# Minibinder designs against GreA

The target was transcription elongation factor GreA from an Erysipelotrichaceae bacterium.

Target sequence: MENNKFALTEQGYKIYKDELQHLITEVRPQVLEDIATARAFGDLSENADYDAARNKQSEVESRIAQLEHILNNCFIEELATTADVVSLGNFVQLLRVEDQVKVTYRILGSAEARPLENIISNKSPLALAILGKKVGDVATVRAPKPYNVEILHISTEEIR

Starting binder: SDAFMETLIELLDEEQMKAARMAQKAIEKNMNEKSAKKILEALKNGDKEAAFKVLKDLVKDLPNGIDVDIFLEMLVQALIDEYKKEHQ

Folding the sequences together gives this model.
């Protein structure tokens, strides 16, 4: 699964598409209006408001281009219907080996990640360490302080 | 703080972490005595939404295409937890 294409869930695709639409229909027009307003107040070469509006424009256009690239180069990955190995959509209970703390996460796409609800992106360091592993496997999480997790349980349903 | 940011690295992907760093810098740059008081009052009351709103305003000049909401929600939760720890 190391392609240049972006793996998205159906909901992740919708989230990105809605963001793109919002940027095009609401944000971009507002930035263009801000630029026009800043132009009305004099020498453009030394106008801080004009410079700020142009910087915002550049950032908005960059995000639009990024989203267009993602949406044009993606495929829809189905959520796992089995729990044999850690896969997209699974709930996974982990044991942090060093301090014996148990924690459960669900692995979804980046657009769907909500870390406070224990939903992590499939591209996060924690998810990358455990994807493809089986119950009983120990994986090393590549963080500034590397640590080990043991996979205690894999489920297609919420574990608690 | 730098300790908080280190706890995020394992849970966030690269784009989320980039957004978090940008938001952290904007908060540090734009924080003032008035905003700090509003945030402290929100933390005292456990009012996550009030704290989030103040922090969101401090980063409003970041591009709209950069989604900082995940970072801000995690930051608010961390601040509430720290406040409770210090005040029992």
């Amino acid at each position: 699964m190391e392609n240049n294409k972006f793996a998205l869930t159906e909901q992740g695709y919708k989230i990105y598409k809605d963001e793109l639409q919002h940027l095009i229909t609401e944000v971009r027009p507002q930035v263009l209006e801000d630029i026009a307003t800043a132009r009305a107040f004099g020498d453009l070469s030394e106008n801080a408001d004009y410079d700020a509006a142009r910087n915002k424009q550049s950032e908005v256009e960059s995000r639009i281009a990024q989203l267009e690239h993602i949406l044009n180069n993606c495929f829809i990955e189905e959520l796992a219907t089995t729990a044999d190995v850690v896969s997209l959509g699974n709930f996974v209970q982990l044991l942090r080996v060093e301090d014996q703390v148990k924690v459960t996460y669900r692995i979804l796409g980046s657009a769907e990640a909500r870390p406070l609800e224990n939903i992590i992106s499939n591209k996060s360091p924690l998810a990358l360490a455990i994807l493809g592993k089986k119950v009983g496997d120990v994986a090393t999480v590549r963080a500034p302080k590397p640590y080990n997790v043991e996979i205690l349980h894999i489920s297609t349903e919420e574990i608690r | 703080s730098d300790a908080f940011m280190e706890t995020l690295i394992e849970l966030l992907d690269e784009e989320q972490m980039k957004a978090a760093r940008m938001a952290q810098k904007a908060i540090e740059k734009n924080m003032n005595e008035k905003s700090a008081k509003k945030i402290l009052e929100a933390l005292k009351n456990g009012d996550k939404e009030a704290a989030f709103k103040v922090l969101k305003d401090l980063v409003k000049d970041l591009p709209n295409g950069i989604d900082v909401d995940i970072f801000l929600e995690m930051l608010v939760q961390a601040l509430i937890d720290e406040y409770k720890k210090e005040h029992q």

None of these binders was made or tested; all structures and binding effects are predictions.

## Design 1: L12E and P63K

L12E and P63K changed two loop residues of the starting binder, the first lead. L12 had grazed target P115, S124 and P125, while P63 had no consistent contact. Predicted engagement of the target waned sharply, and the edits were dropped. No reliable pose emerged. A charge may have been unwelcome beside the target's prolines, or the loss of binder P63 may have loosened its loop.

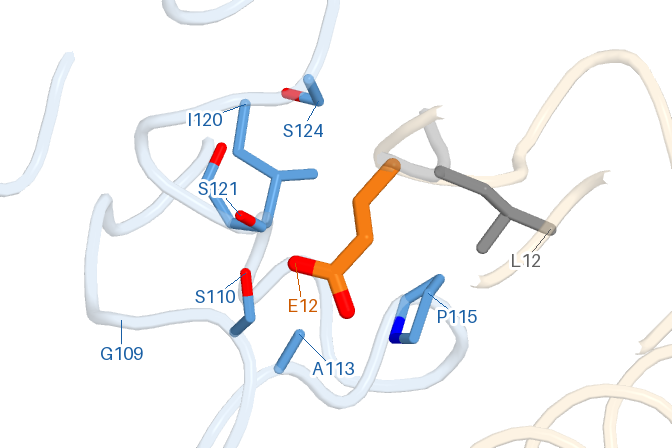
Binder L12E, laid onto the earlier pose near target P115, I120 and S124, with the old side chain gray, the new one orange and target residues blue. Throughout, dashed lines are the polar contacts of just the one model drawn; the text counts only contacts that most of the models share.

## Design 2: I70P

I70P replaced an isoleucine in binder helix 5 that rested against target P115. Per the model, binding moved downward relative to the current lead, which stayed in place. The variant could not be positioned with confidence. Proline lacks the backbone NH that a helix uses for hydrogen bonding, so it probably distorted helix 5.

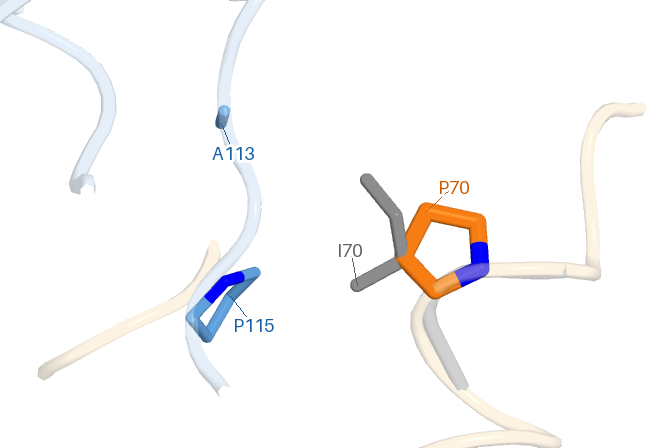
Binder I70P, laid onto the earlier pose, with target A113 and P115.

## Design 3: E10Q

E10Q lay in binder helix 1. The glutamate had shared a backbone-to-backbone hydrogen bond with target L126, and had both hydrogen-bonded to and leaned on target Y147. The call was that predicted binding went up, making this the current lead. Glutamine kept all those contacts. Since it has nearly the same shape, the gain may have come from removing a charge that was costly to bury against the tyrosine.

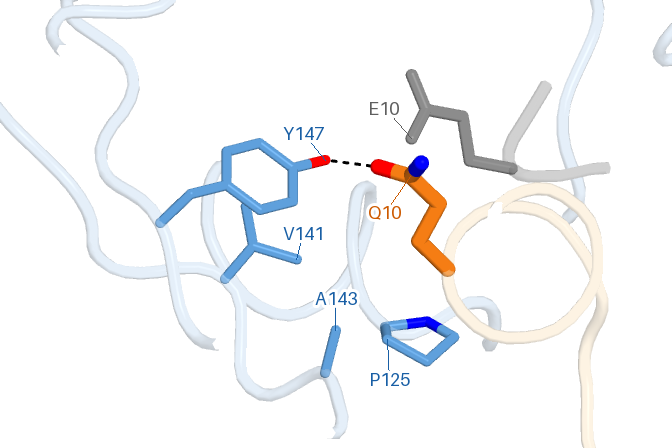
Binder E10Q with target P125, V141, A143 and Y147.

## Design 4: I9E and G65L

I9E changed a binder helix 1 residue that lay against target P144, and G65L a loop glycine with no lasting contact. Modelled engagement intensified, and both edits were carried forward. Binder E9 still rested on P144, while L65 only brushed target Q66. These contacts explained little, and neither edit could be credited alone.

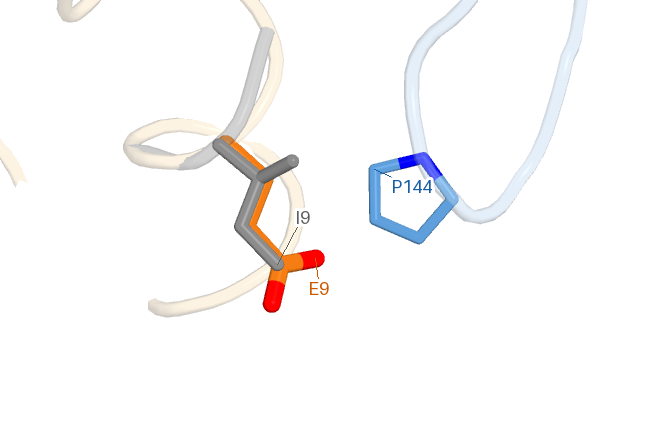
Binder I9E beside target P144.

## Design 5: D13N, I70V and E73I

This design combined D13N, I70V and E73I. In the current lead, the loop residue D13 hydrogen-bonded to target S121 and sat against S121 and K123. On binder helix 5, I70 met target P115 and E73 skimmed target L116. Per the model, binding moved steeply downward, so the lead held. No dependable pose was found. Losing a negative charge near K123 and shrinking the side chain over P115 were both plausible causes.

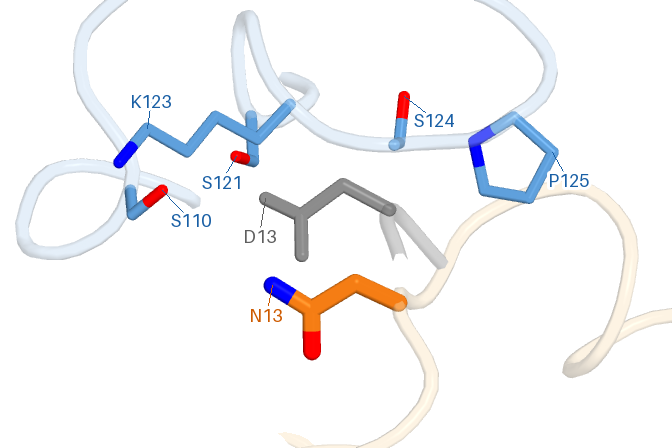
Binder D13N with target S110, S121, K123 and S124.

## Design 6: L11V and Q77N

L11V and Q77N each shortened a binder side chain. L11, in helix 1, had nestled against target Y105 and I120, and Q77, in helix 5, against target L116. Predicted binding was far down, and neither edit was kept. The model gave no trustworthy placement. The shorter residues may have fallen short of these hydrophobic surfaces, and both also favor helices less than the originals.

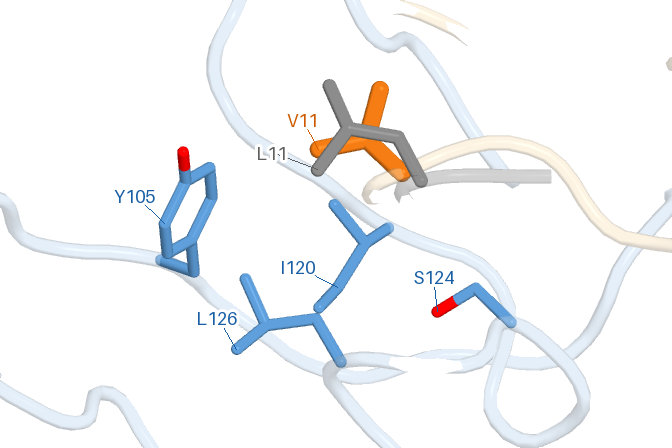
Binder L11V with target Y105, I120, S124 and L126.

## Design 7: L12K

L12K was a single edit to the binder loop leucine that lightly touched target P115, S124 and P125. Predicted engagement waned sharply, leaving the current lead unchanged. The pose was again uncertain. Together with design 1, this suggested that the site preferred a nonpolar side chain to a charge of either sign.

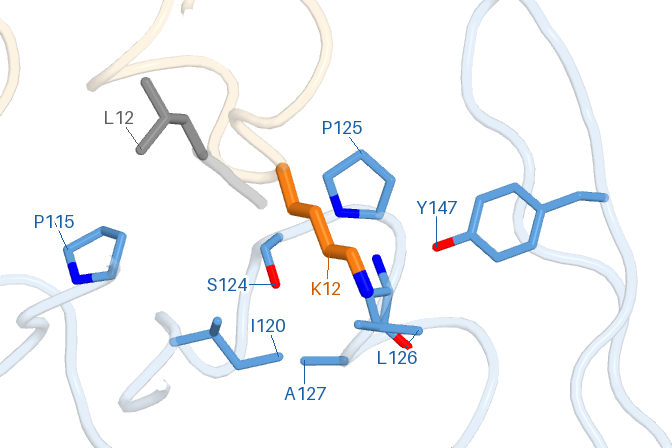
Binder L12K, laid onto the earlier pose, with target P115, S124, P125 and L126.

## Design 8: D13L

D13L replaced the binder aspartate that hydrogen-bonded to target S121 and lay alongside K123. Per the model, binding moved far downward from the current lead, and the edit was discarded. No convincing pose remained. Leucine's side chain cannot hydrogen-bond to a serine or complement a lysine's charge, which probably made it a poor match for this polar patch.

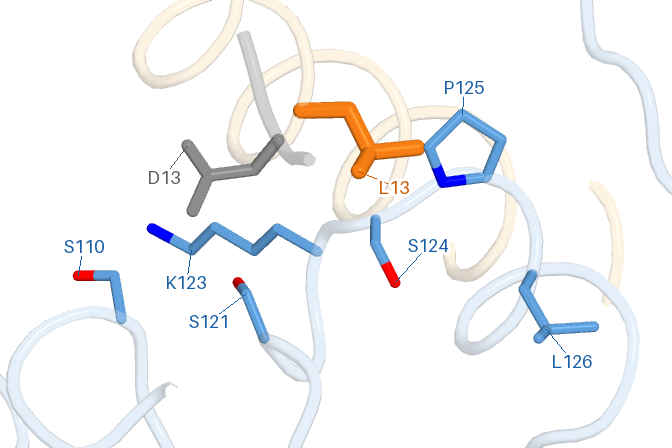
Binder D13L, laid onto the earlier pose, with target S110, S121 and K123.

## Design 9: D67Y

D67Y changed a binder helix 5 aspartate that had no regular contact with the target. The call was that modelled binding went up, and this became the current lead. The tyrosine settled against target F6 and S110. Binder D13 regained a hydrogen bond to S110, Q16 regained one to the S110 backbone, and I66 met target Q66. The ring likely covered surface that aspartate had left unused, and may have steadied the neighboring contacts.

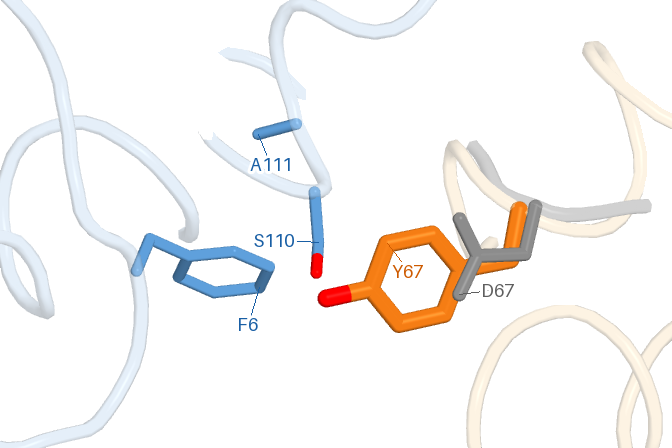
Binder D67Y with target F6, S110 and A111.

## Design 10: E9M and I66L

E9M altered the binder residue resting on target P144, and I66L a helix 5 residue lying against target Q66 and I70. Predicted engagement persisted about unchanged, so the current lead stayed. Binder M9 still touched P144, and L66 kept target I70 while trading Q66 for A111. Binder N64 lost its hydrogen bonds to target S62 and Q66. Both positions seemed tolerant, although a gain could have masked a loss.

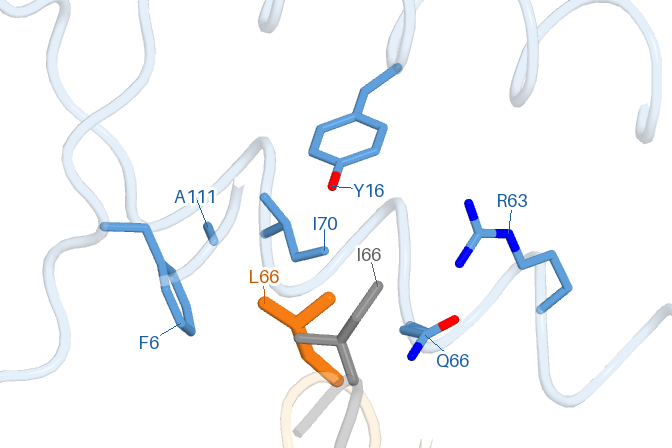
Binder I66L with target F6, Y16, Q66, I70 and A111.

## Design 11: L12G

L12G removed the binder side chain that grazed target P115, S124 and P125. Per the model, binding moved steeply downward, and the lead was retained. The glycine only skimmed target K123 and P125, and binder Q10 lost its hold on target L126 and Y147. New contacts from binder K48, N64 and I66 to target L116, Q66 and F6, respectively, did not compensate. Since charged replacements had also fared badly, leucine's nonpolar bulk probably helped keep this segment seated.

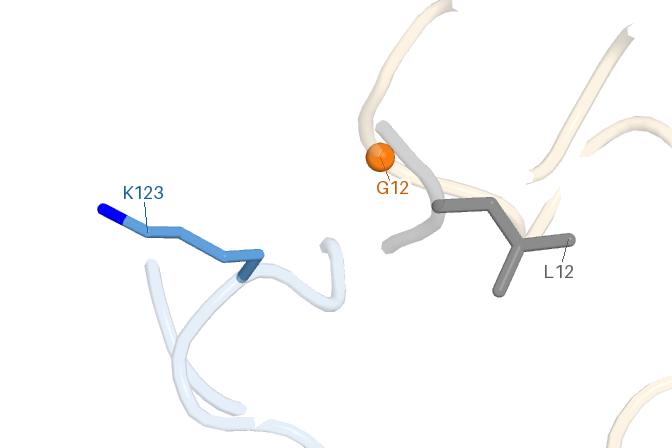
Binder L12G beside target K123, with the old binder laid onto the new pose.

## Design 12: M5E, Q10A and I70M

This design combined M5E, Q10A and I70M. Binder M5, in helix 1, had no stable contact. Q10 hydrogen-bonded to target L126 through the backbone and also bonded to and rested on Y147, while binder I70 met target P115. Predicted binding was up, and all three edits passed into the current lead.

Binder E5 stayed clear of the target. A10 kept the backbone bond and the packing but gave up the hydrogen bond to Y147, which was apparently dispensable. M70 reached target A113 as well as P115, and binder N64 took over from I66 in lying against target Q66. Methionine's reach or alanine's preference for helices may have helped, but no edit was isolated.

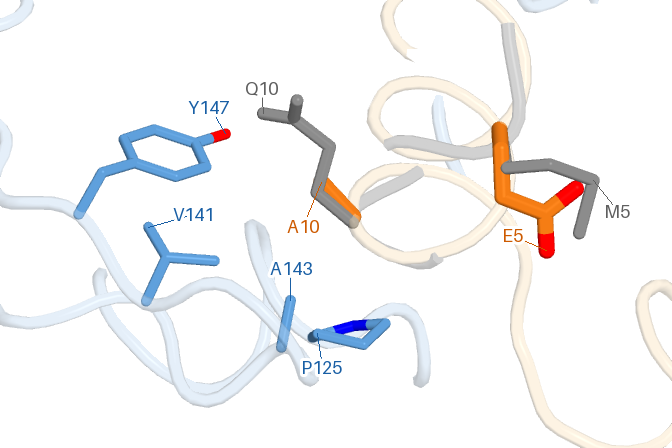
Binder Q10A and M5E, with target P125, V141, A143 and Y147.

## Design 13: D13E and L65T

D13E and L65T both fell in binder loops. D13 had hydrogen-bonded to target S110 and S121 and sat against S121 and K123, while the L65 backbone bonded to target Q66. Modelled engagement waned, and the edits were set aside. Binder E13 kept the aspartate's contacts, T65 merely brushed Q66, and binder I66 picked up target A111. Either the lost backbone bond or a strained fit for the longer acid could have been responsible.

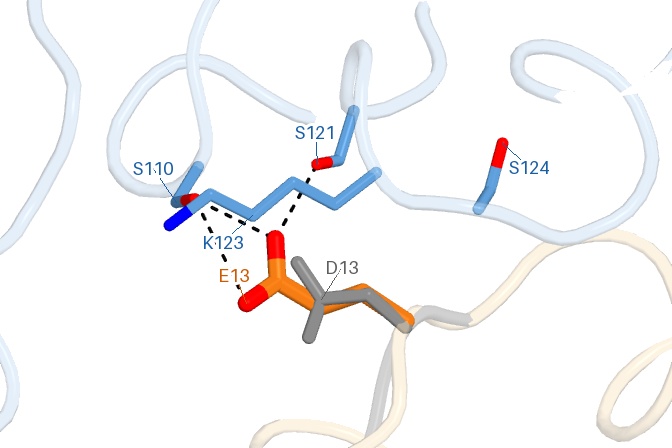
Binder D13E with target S110, S121, K123 and S124.

## Design 14: D69Y

D69Y replaced a binder helix 5 aspartate that hydrogen-bonded to target Q66. Per the model, binding moved downward relative to the current lead, which held. The tyrosine found no lasting partner. Binder I66 gained contact with Q66, but N64 lost its hydrogen bonds to target S62, and K53 its salt bridge to target E59. The aspartate had probably helped organize the polar contacts along this target helix.

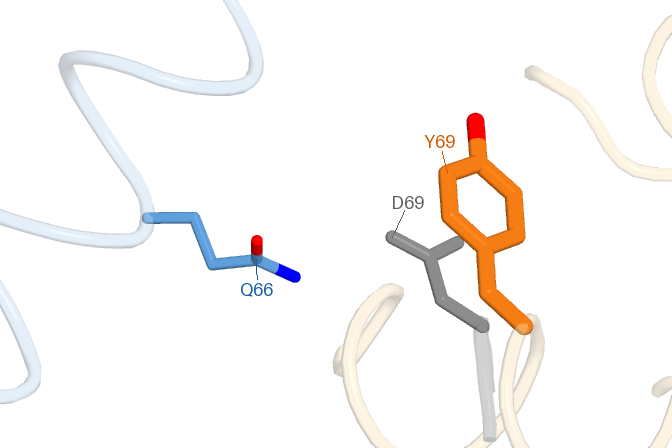
Binder D69Y beside target Q66.

## Design 15: D13N

D13N, this time alone, changed the binder residue that hydrogen-bonded to target S110 and S121 beside K123. The call was that predicted binding went far down, so the edit was not kept. Asparagine retained the S121 and K123 contacts but lost the bond to S110. With the shape almost unchanged, the drop pointed to the negative charge, consistent with D13L and with the milder loss in the design carrying D13E.

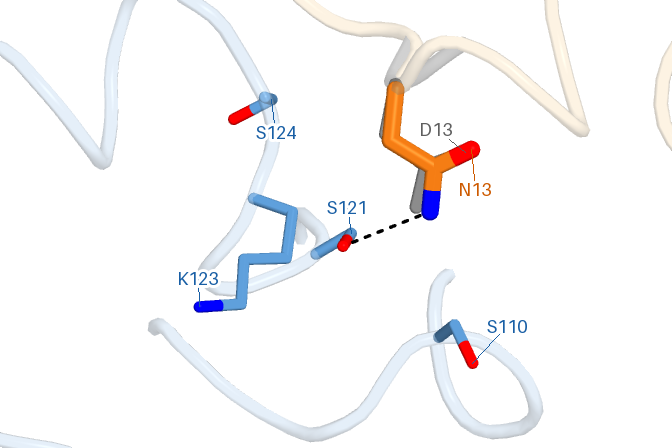
Binder D13N with target S110, S121, K123 and S124.

## Design 16: E9G, L65H and M70I

This design combined E9G, L65H and M70I. Binder E9 had rested on target P144, the L65 backbone had bonded to target Q66, and M70 had covered target A113 and P115. Predicted engagement waned sharply, and the current lead stood.

Binder G9 and I70 made only glancing contacts, and H65 lay against target F6. Binder E6 lost its salt bridge to target K145, and L11 lost target L126. Binder L12, I66 and Y67 gained contacts with target P115, Q66 and S110, respectively. Glycine may have loosened helix 1, though the other edits could have contributed.

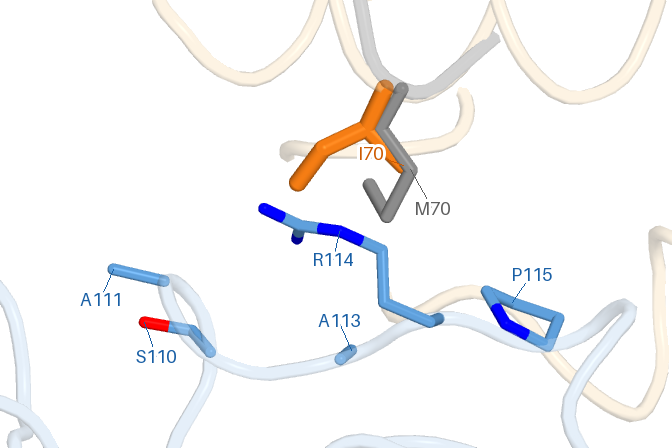
Binder M70I with target S110, A111, A113, R114 and P115.

## The overall best design

Design 12 was the best, with a confidently modelled interface and far better predicted binding than the start. It carried M5E, I9E, E10A, G65L, D67Y and I70M.

Final binder: SDAFEETLEALLDEEQMKAARMAQKAIEKNMNEKSAKKILEALKNGDKEAAFKVLKDLVKDLPNLIYVDMFLEMLVQALIDEYKKEHQ

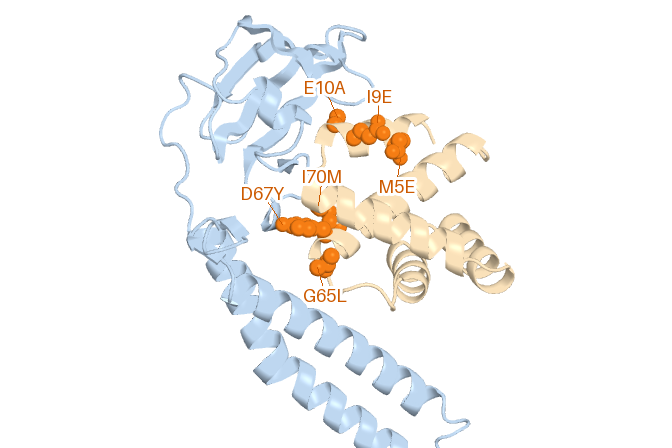
The final complex, with the target pale blue, the binder pale orange and side chains changed from the start as orange spheres.

## What this target wants from a binder

The predictions favored keeping binder L12 near target P115 and P125, and D13 as a short acid beside target S110, S121 and K123. Every design that changed either fared worse. Binder position 10 suited an uncharged residue that kept the backbone bond to target L126, and L11 supplied hydrophobic contact with target Y105, I120 and L126. Position 9 appeared to accept varied side chains over target P144.

On binder helix 5, the predictions favored an aromatic ring at 67 against target F6 and an acid at 69 facing target Q66. The best design also laid long side chains, M70, M74 and Q77, across target A113, P115 and L116. Binder N64, K53 and E6 added polar contacts with target S62, E59 and K145, respectively, but were never varied.

The predictions argued against charge or glycine at binder position 12, loss of the charge at 13, tyrosine at 69 and proline at 70. Glycine at 9 and shorter side chains at 11, 70 and 77 also looked risky, though these appeared only alongside other edits.